# Substitutions in a minibinder against Moorella GrpE

The site on Moorella GrpE posed the problem of covering a helical surface where leucine, valine, isoleucine and methionine lie among polar and charged side chains. A binder had to bury the nonpolar parts without stranding polar groups away from water. All structures and binding effects described here were computed, and only experiments could confirm them.

Target sequence: MKDEMTCPEPGPGAAAPETTGAGTTGDEPVPAKGGAGPEQAEAMDAAGEIVNLTEEINSLRAEVENKTAALAELQQRYLRLQADFDNYRKRTRREQEELTRMAAARLITSLLPVLDNLERALAAVTDNKAEGLATGVEMTLRQLKEILEQEGLTPIAALGQPFNPELHEAVAREETENPEQANMVVAEFRRGYTLKGKLLRPAMVKVAVAGATVKENGQEVDKDE

Starting binder, with 63 residues and three helices: MTVEEMQRALLKTLSPFPPEDQAEIYRFMAESLRESGRDDDDTRELLRFFERMIEILEEKIAS

Here is the predicted structure of the unmutated complex.
Amino acid sequence: MKDEMTCPEPGPGAAAPETTGAGTTGDEPVPAKGGAGPEQAEAMDAAGEIVNLTEEINSLRAEVENKTAALAELQQRYLRLQADFDNYRKRTRREQEELTRMAAARLITSLLPVLDNLERALAAVTDNKAEGLATGVEMTLRQLKEILEQEGLTPIAALGQPFNPELHEAVAREETENPEQANMVVAEFRRGYTLKGKLLRPAMVKVAVAGATVKENGQEVDKDE
Amino acid sequence: MTVEEMQRALLKTLSPFPPEDQAEIYRFMAESLRESGRDDDDTRELLRFFERMIEILEEKIAS
């Protein structure tokens, strides 16, 4: 039980003069045990209260220090978590934008066969066919191209270009004797496209390759290339 | 861009043409989609739209 320790503020220490109060040493309380006047007993009470208050102050200071350190640690974790969340939000936004772009890419890829066939149909038109139908096909193709170009669809240049394996898929070869035409695209079988700078479909092309001239070595030579 | 936006643009572009010509163009696009072999939701939705338009237009032609 330490009931007197919790509340009382020691007197102003005015009872501190032990010569007046219980400044009795541990000794005189024995012989002066009852002989120590009220001042000595009062001084002992004040000294006990000072010791108790000092211990409580030190305990509270330790608790404040511990809570301050815990608060600092929690604040540092909160800042780190906040930075991690910001990085996650940035990454997630980029991933969402990519998924949206991929969804548009799928729709546009679905339409590429339609573009291919409309272009093929127009290339086959002669002036002995229904003009209204040919005009309708042309208008439809133009509208599709316009919409898709607004979405970032760009045709890949192929015919007359150097073969580029990043953009072209060589599905046929043609031998040429002209060294300037070696490794050039000489025909386009299917138009390739990029979407916003990213390859959507390569152009399917025919590439000229340097021909190997068959040398005649006497009777066994075959000139077939 | 959405399938709905593409449908609306096609309707607007083709509406001035005779129903026979519209129907042939829609059939041509539908055949192109079927031959592609693609089987995603957008392709199916476009194909359904083309088939629906062909049906409507064929009714107009039959009068």

Each variant was made from the reference, meaning the best design at that point, and compared with it. Residues numbered above 100 belong to the target, and the others to the binder.

1. M29I put a branched side chain in helix 2, where methionine lay against target V114. Predicted affinity was essentially unchanged, and the starting design remained the reference. Isoleucine still met V114, suggesting that either hydrophobic residue could serve, although several helix 1 contacts shifted.

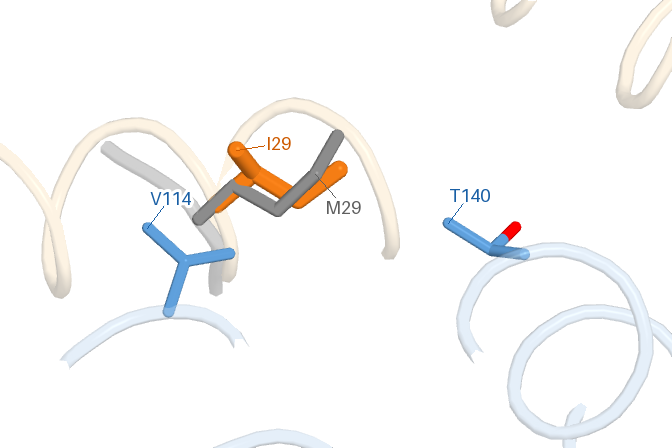
M29I beside target V114 and T140, with the old side chain in gray, the new one in orange and target residues in blue. Throughout, dashed lines are the polar contacts of just the one model drawn; the text follows the consensus of the predictions, so the two can differ.

2. L10V/S32V shortened a helix 1 leucine that touched target L144 and replaced a helix 2 serine that touched V114 and hydrogen-bonded to N117. Predicted affinity fell sharply, and the pair was dropped. No reliable bound arrangement emerged. Lost reach at position 10 or crowding at 32 could have been responsible, but neither substitution was tested alone.

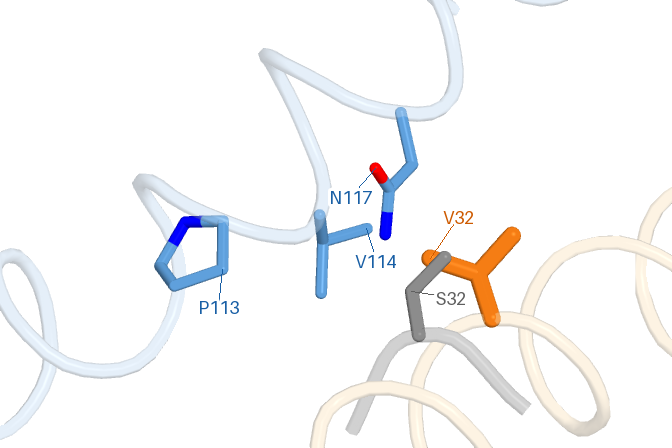
S32V with target P113, V114 and N117.

3. I25D placed a carboxylate in helix 2, where isoleucine had rested on target L133, G136, V137 and T140. It was predicted to weaken binding greatly, so I25 stayed. The variant could not be placed with confidence, probably because burying a charge in this largely nonpolar patch is costly.

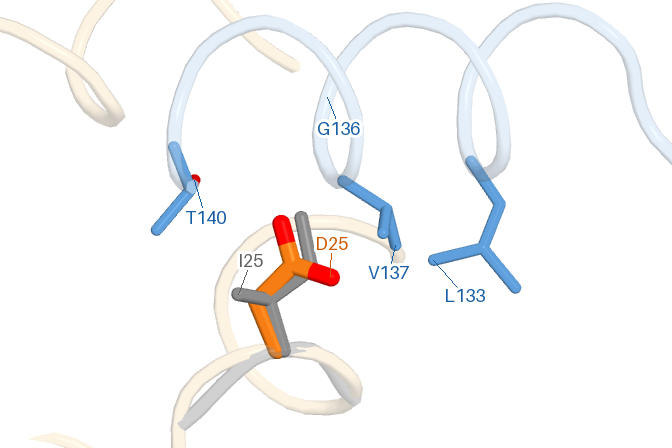
I25D overlaid on the reference pose, with target L133, G136, V137 and T140.

4. F17W enlarged the aromatic residue in the loop after helix 1, which contacted target T135, G136 and M139. Predicted affinity fell, and phenylalanine was retained. The modelled complex was too uncertain to assign contacts, though the larger ring may have fitted poorly against the target helix near G136.

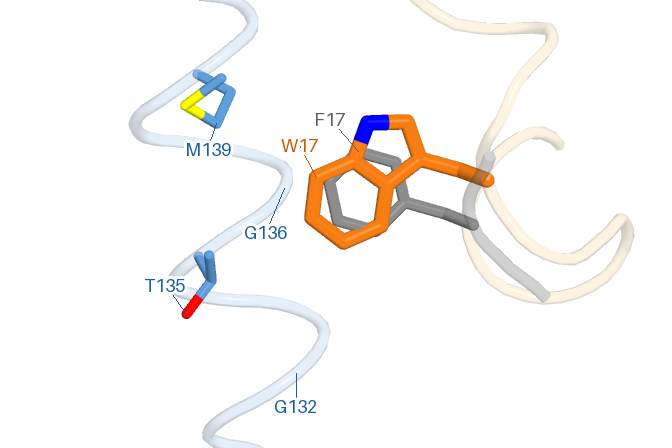
F17W with target G132, T135, G136 and M139.

5. D21Y exchanged a helix 2 aspartate next to target L133 for an aromatic residue. Predicted binding held steady, leaving the reference in place. Tyrosine reached G132 as well as L133, but the extra contact apparently added little.

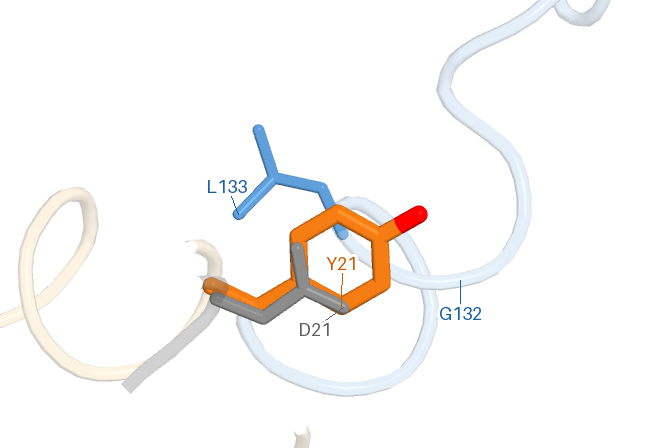
D21Y near target G132 and L133.

6. T13M gave helix 1 a longer, nonpolar side chain where threonine had touched target M139 and Q143. Predicted affinity rose sharply, and this variant became the reference. Methionine lay against T140, Q143 and L144, and binder L14 also met T140, while L10 lost L144 and F17 lost T135. The flexible side chain probably filled space that threonine could not reach.

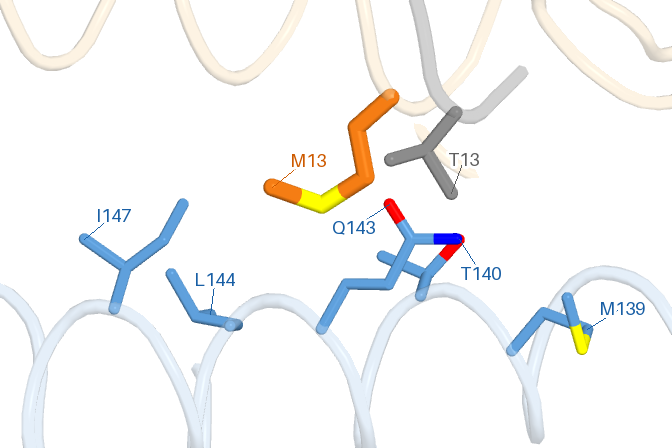
T13M with target M139, T140, Q143, L144 and I147.

7. M13A cut that methionine, with its contacts to target T140, Q143 and L144, back to a methyl group. A large fall in predicted affinity followed, and M13 was kept. Alanine touched only Q143, and binder L14 lost T140. Contacts gained by M1 and A9 did not compensate, supporting the inference that position 13 needed nonpolar bulk.

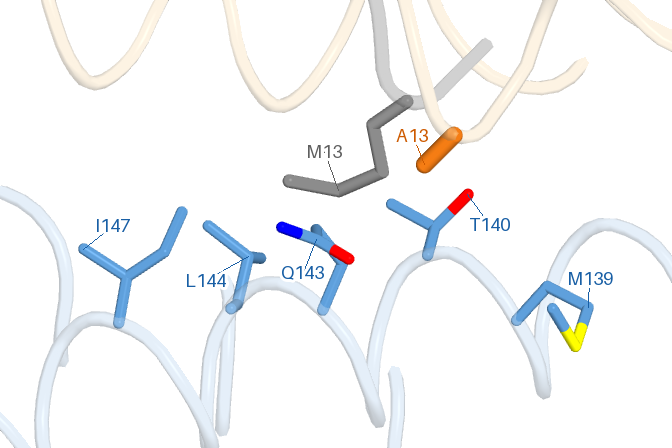
M13A with target M139, T140, Q143, L144 and I147.

8. E4I/L14I altered helix 1 at a glutamate with no consistent target contact and a leucine touching target T140. The pair was predicted to strengthen binding, and both substitutions were carried forward. I4 still made no lasting contact and I14 still met T140, so the contacts neither explained the gain nor showed which substitution caused it.

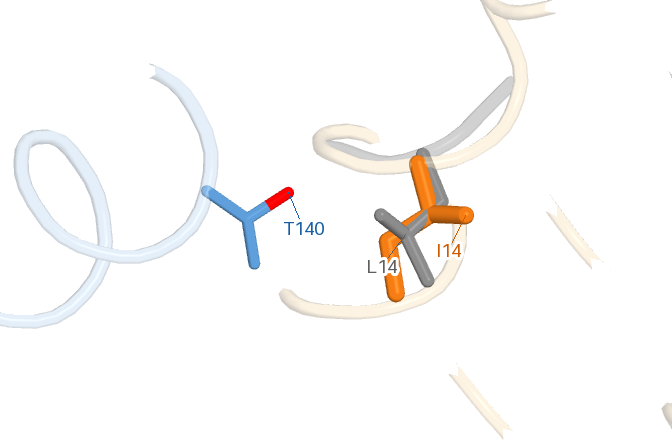
L14I beside target T140.

9. L33M introduced an unbranched side chain where helix 2 met target V114. There was no appreciable change in predicted affinity, and L33 stayed. Methionine kept V114 and added S110, seemingly doing much the same hydrophobic job as leucine.

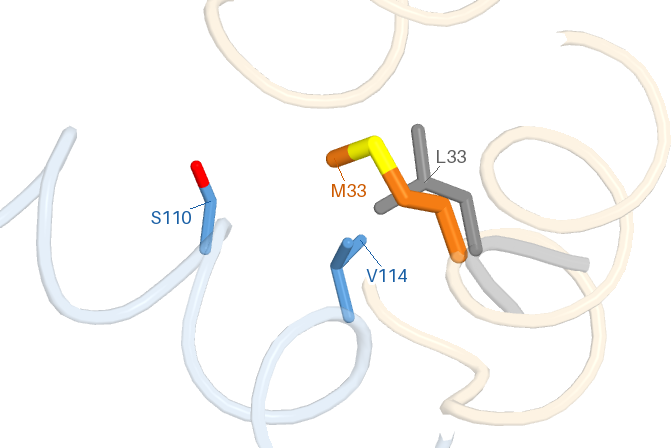
L33M with target S110 and V114.

10. S32G removed the helix 2 side chain that touched target V114 and hydrogen-bonded to N117. Predicted affinity rose, making this the new reference. Glycine only grazed P113 and N117, but binder I25 gained contact with V137 and T140, and F28 with V125, while M1 lost I147. Removing the side chain may have let helix 2 settle closer, outweighing the lost hydrogen bond. That reading also fitted the earlier variant containing the bulkier valine.

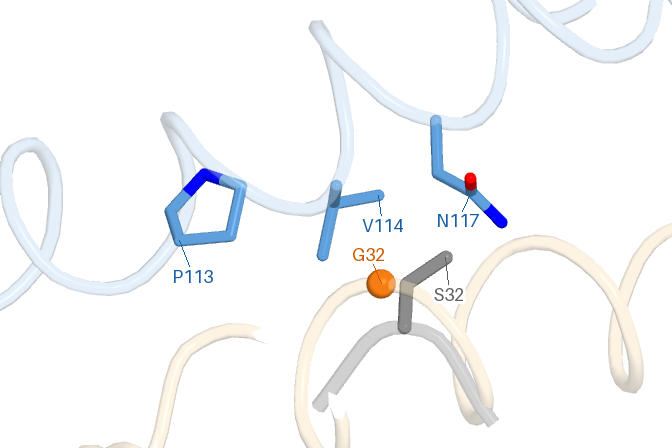
S32G with target P113, V114 and N117.

11. M13L put a branched residue of similar size in place of the methionine on target T140, Q143 and L144. Predicted affinity stayed level, and the reference stood. Leucine held T140 and Q143 while binder L10 took over L144, suggesting that neighbors could share this surface.

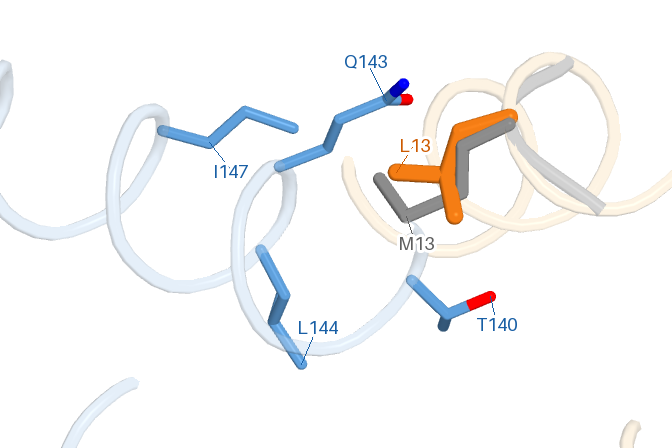
M13L with target T140, Q143, L144 and I147.

12. R38G removed an arginine that lay against target T109 and S110 from the loop between helices 2 and 3. The substitution was neutral for predicted binding and was not adopted. Glycine scarcely reached S110, but binder L33 and S36 now touched it and T43 hydrogen-bonded to it. These gains may have offset the missing arginine and contacts lost at target L107 and L144.

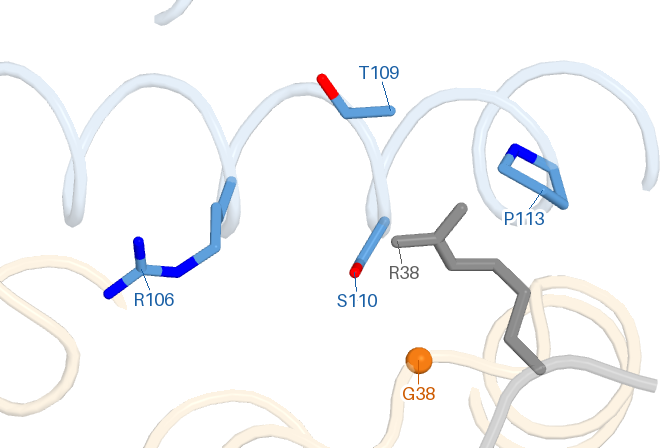
R38G with target R106, T109, S110 and P113.

13. M6I/A9L changed a helix 1 methionine on target L111 and L144 and an alanine that just brushed I147. Predicted affinity hardly moved, and neither substitution was kept. I6 retained only L111, while L9 and M13 met I147 and L10 met L144. With M1 losing L107 and M13 losing T140, packing seemed merely redistributed.

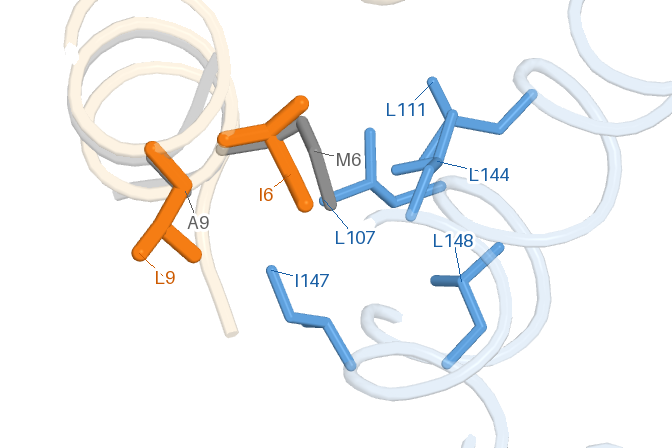
M6I/A9L with target L107, L111, L144, I147 and L148.

14. D21Q replaced the aspartate beside target L133 with a neutral amide. The variant roughly matched the reference in predicted affinity and was set aside. Glutamine touched G132 and L133, as tyrosine had, and binder I25 lost V137. Charge at position 21 appeared to matter little.

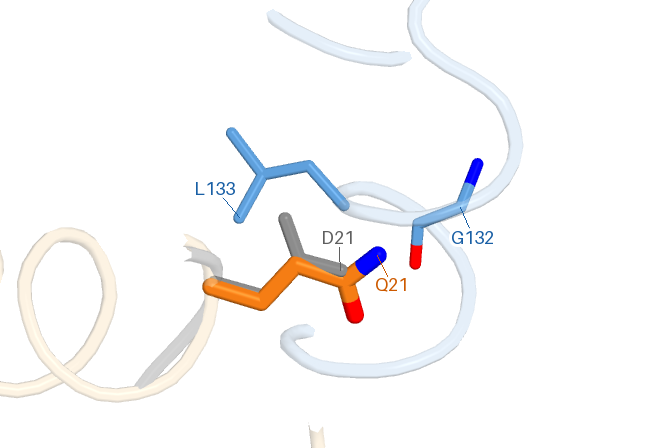
D21Q near target G132 and L133.

15. V3R/E31D changed residues in helices 1 and 2 that made only glancing contact with target L107 and N117, respectively. Binding was predicted to remain about the same, and the reference was retained. Arginine lay against L107 as binder M1 traded that contact for I147, while D31 still only skimmed N117. Both positions were probably peripheral.

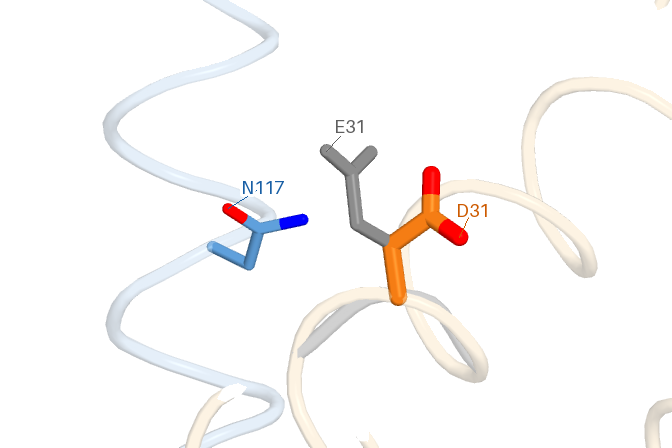
E31D beside target N117.

16. M13I introduced branching near the backbone where methionine contacted target T140, Q143 and L144. Predicted affinity was comparable, so M13 remained. Like leucine, isoleucine kept T140 and Q143 without L144, suggesting that hydrophobic size mattered more than exact shape.

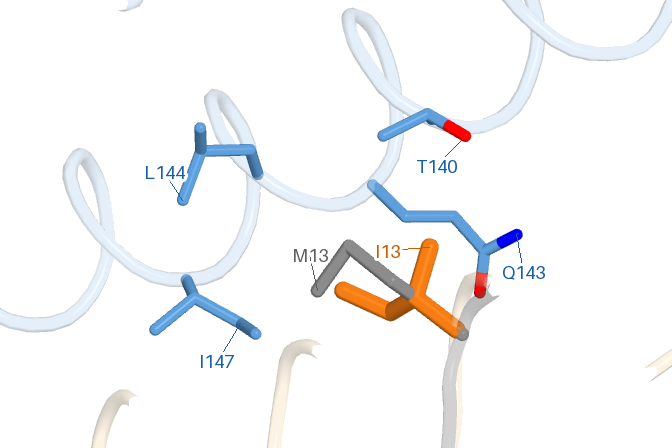
M13I with target T140, Q143, L144 and I147.

The best design was variant 10, which carried E4I/T13M/L14I/S32G and was predicted to bind far more strongly than the start, through a confidently modelled interface.

Final sequence: MTVIEMQRALLKMISPFPPEDQAEIYRFMAEGLRESGRDDDDTRELLRFFERMIEILEEKIAS

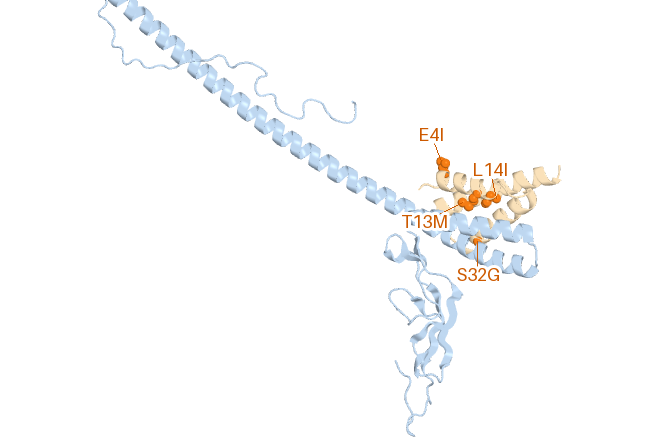
The final complex, with the target in pale blue, the binder in pale orange and side chains that differ from the start as orange spheres.

Overall, the predictions favored a sizeable hydrophobic residue at binder position 13, facing target T140 and Q143, with methionine, leucine and isoleucine about equal. They also favored isoleucine at 25 against G136, V137 and T140, phenylalanine at 17 against G136 and M139, and glycine at 32 near P113 and N117. Isoleucines at 4 and 14 were supported only as a pair.

In the final model, nonpolar M6 and L46 covered target L111, and M29 and L33 covered V114. F28 lay among A121, V125, L133 and V137, E35 formed a salt bridge with R120, and D42 hydrogen-bonded to the L107 backbone, although these last three binder residues were never varied. Positions 21 and 38 tolerated quite different chemistry. The predictions argued against a small residue at 13, a buried carboxylate at 25, tryptophan at 17, and valines at 10 and 32 together.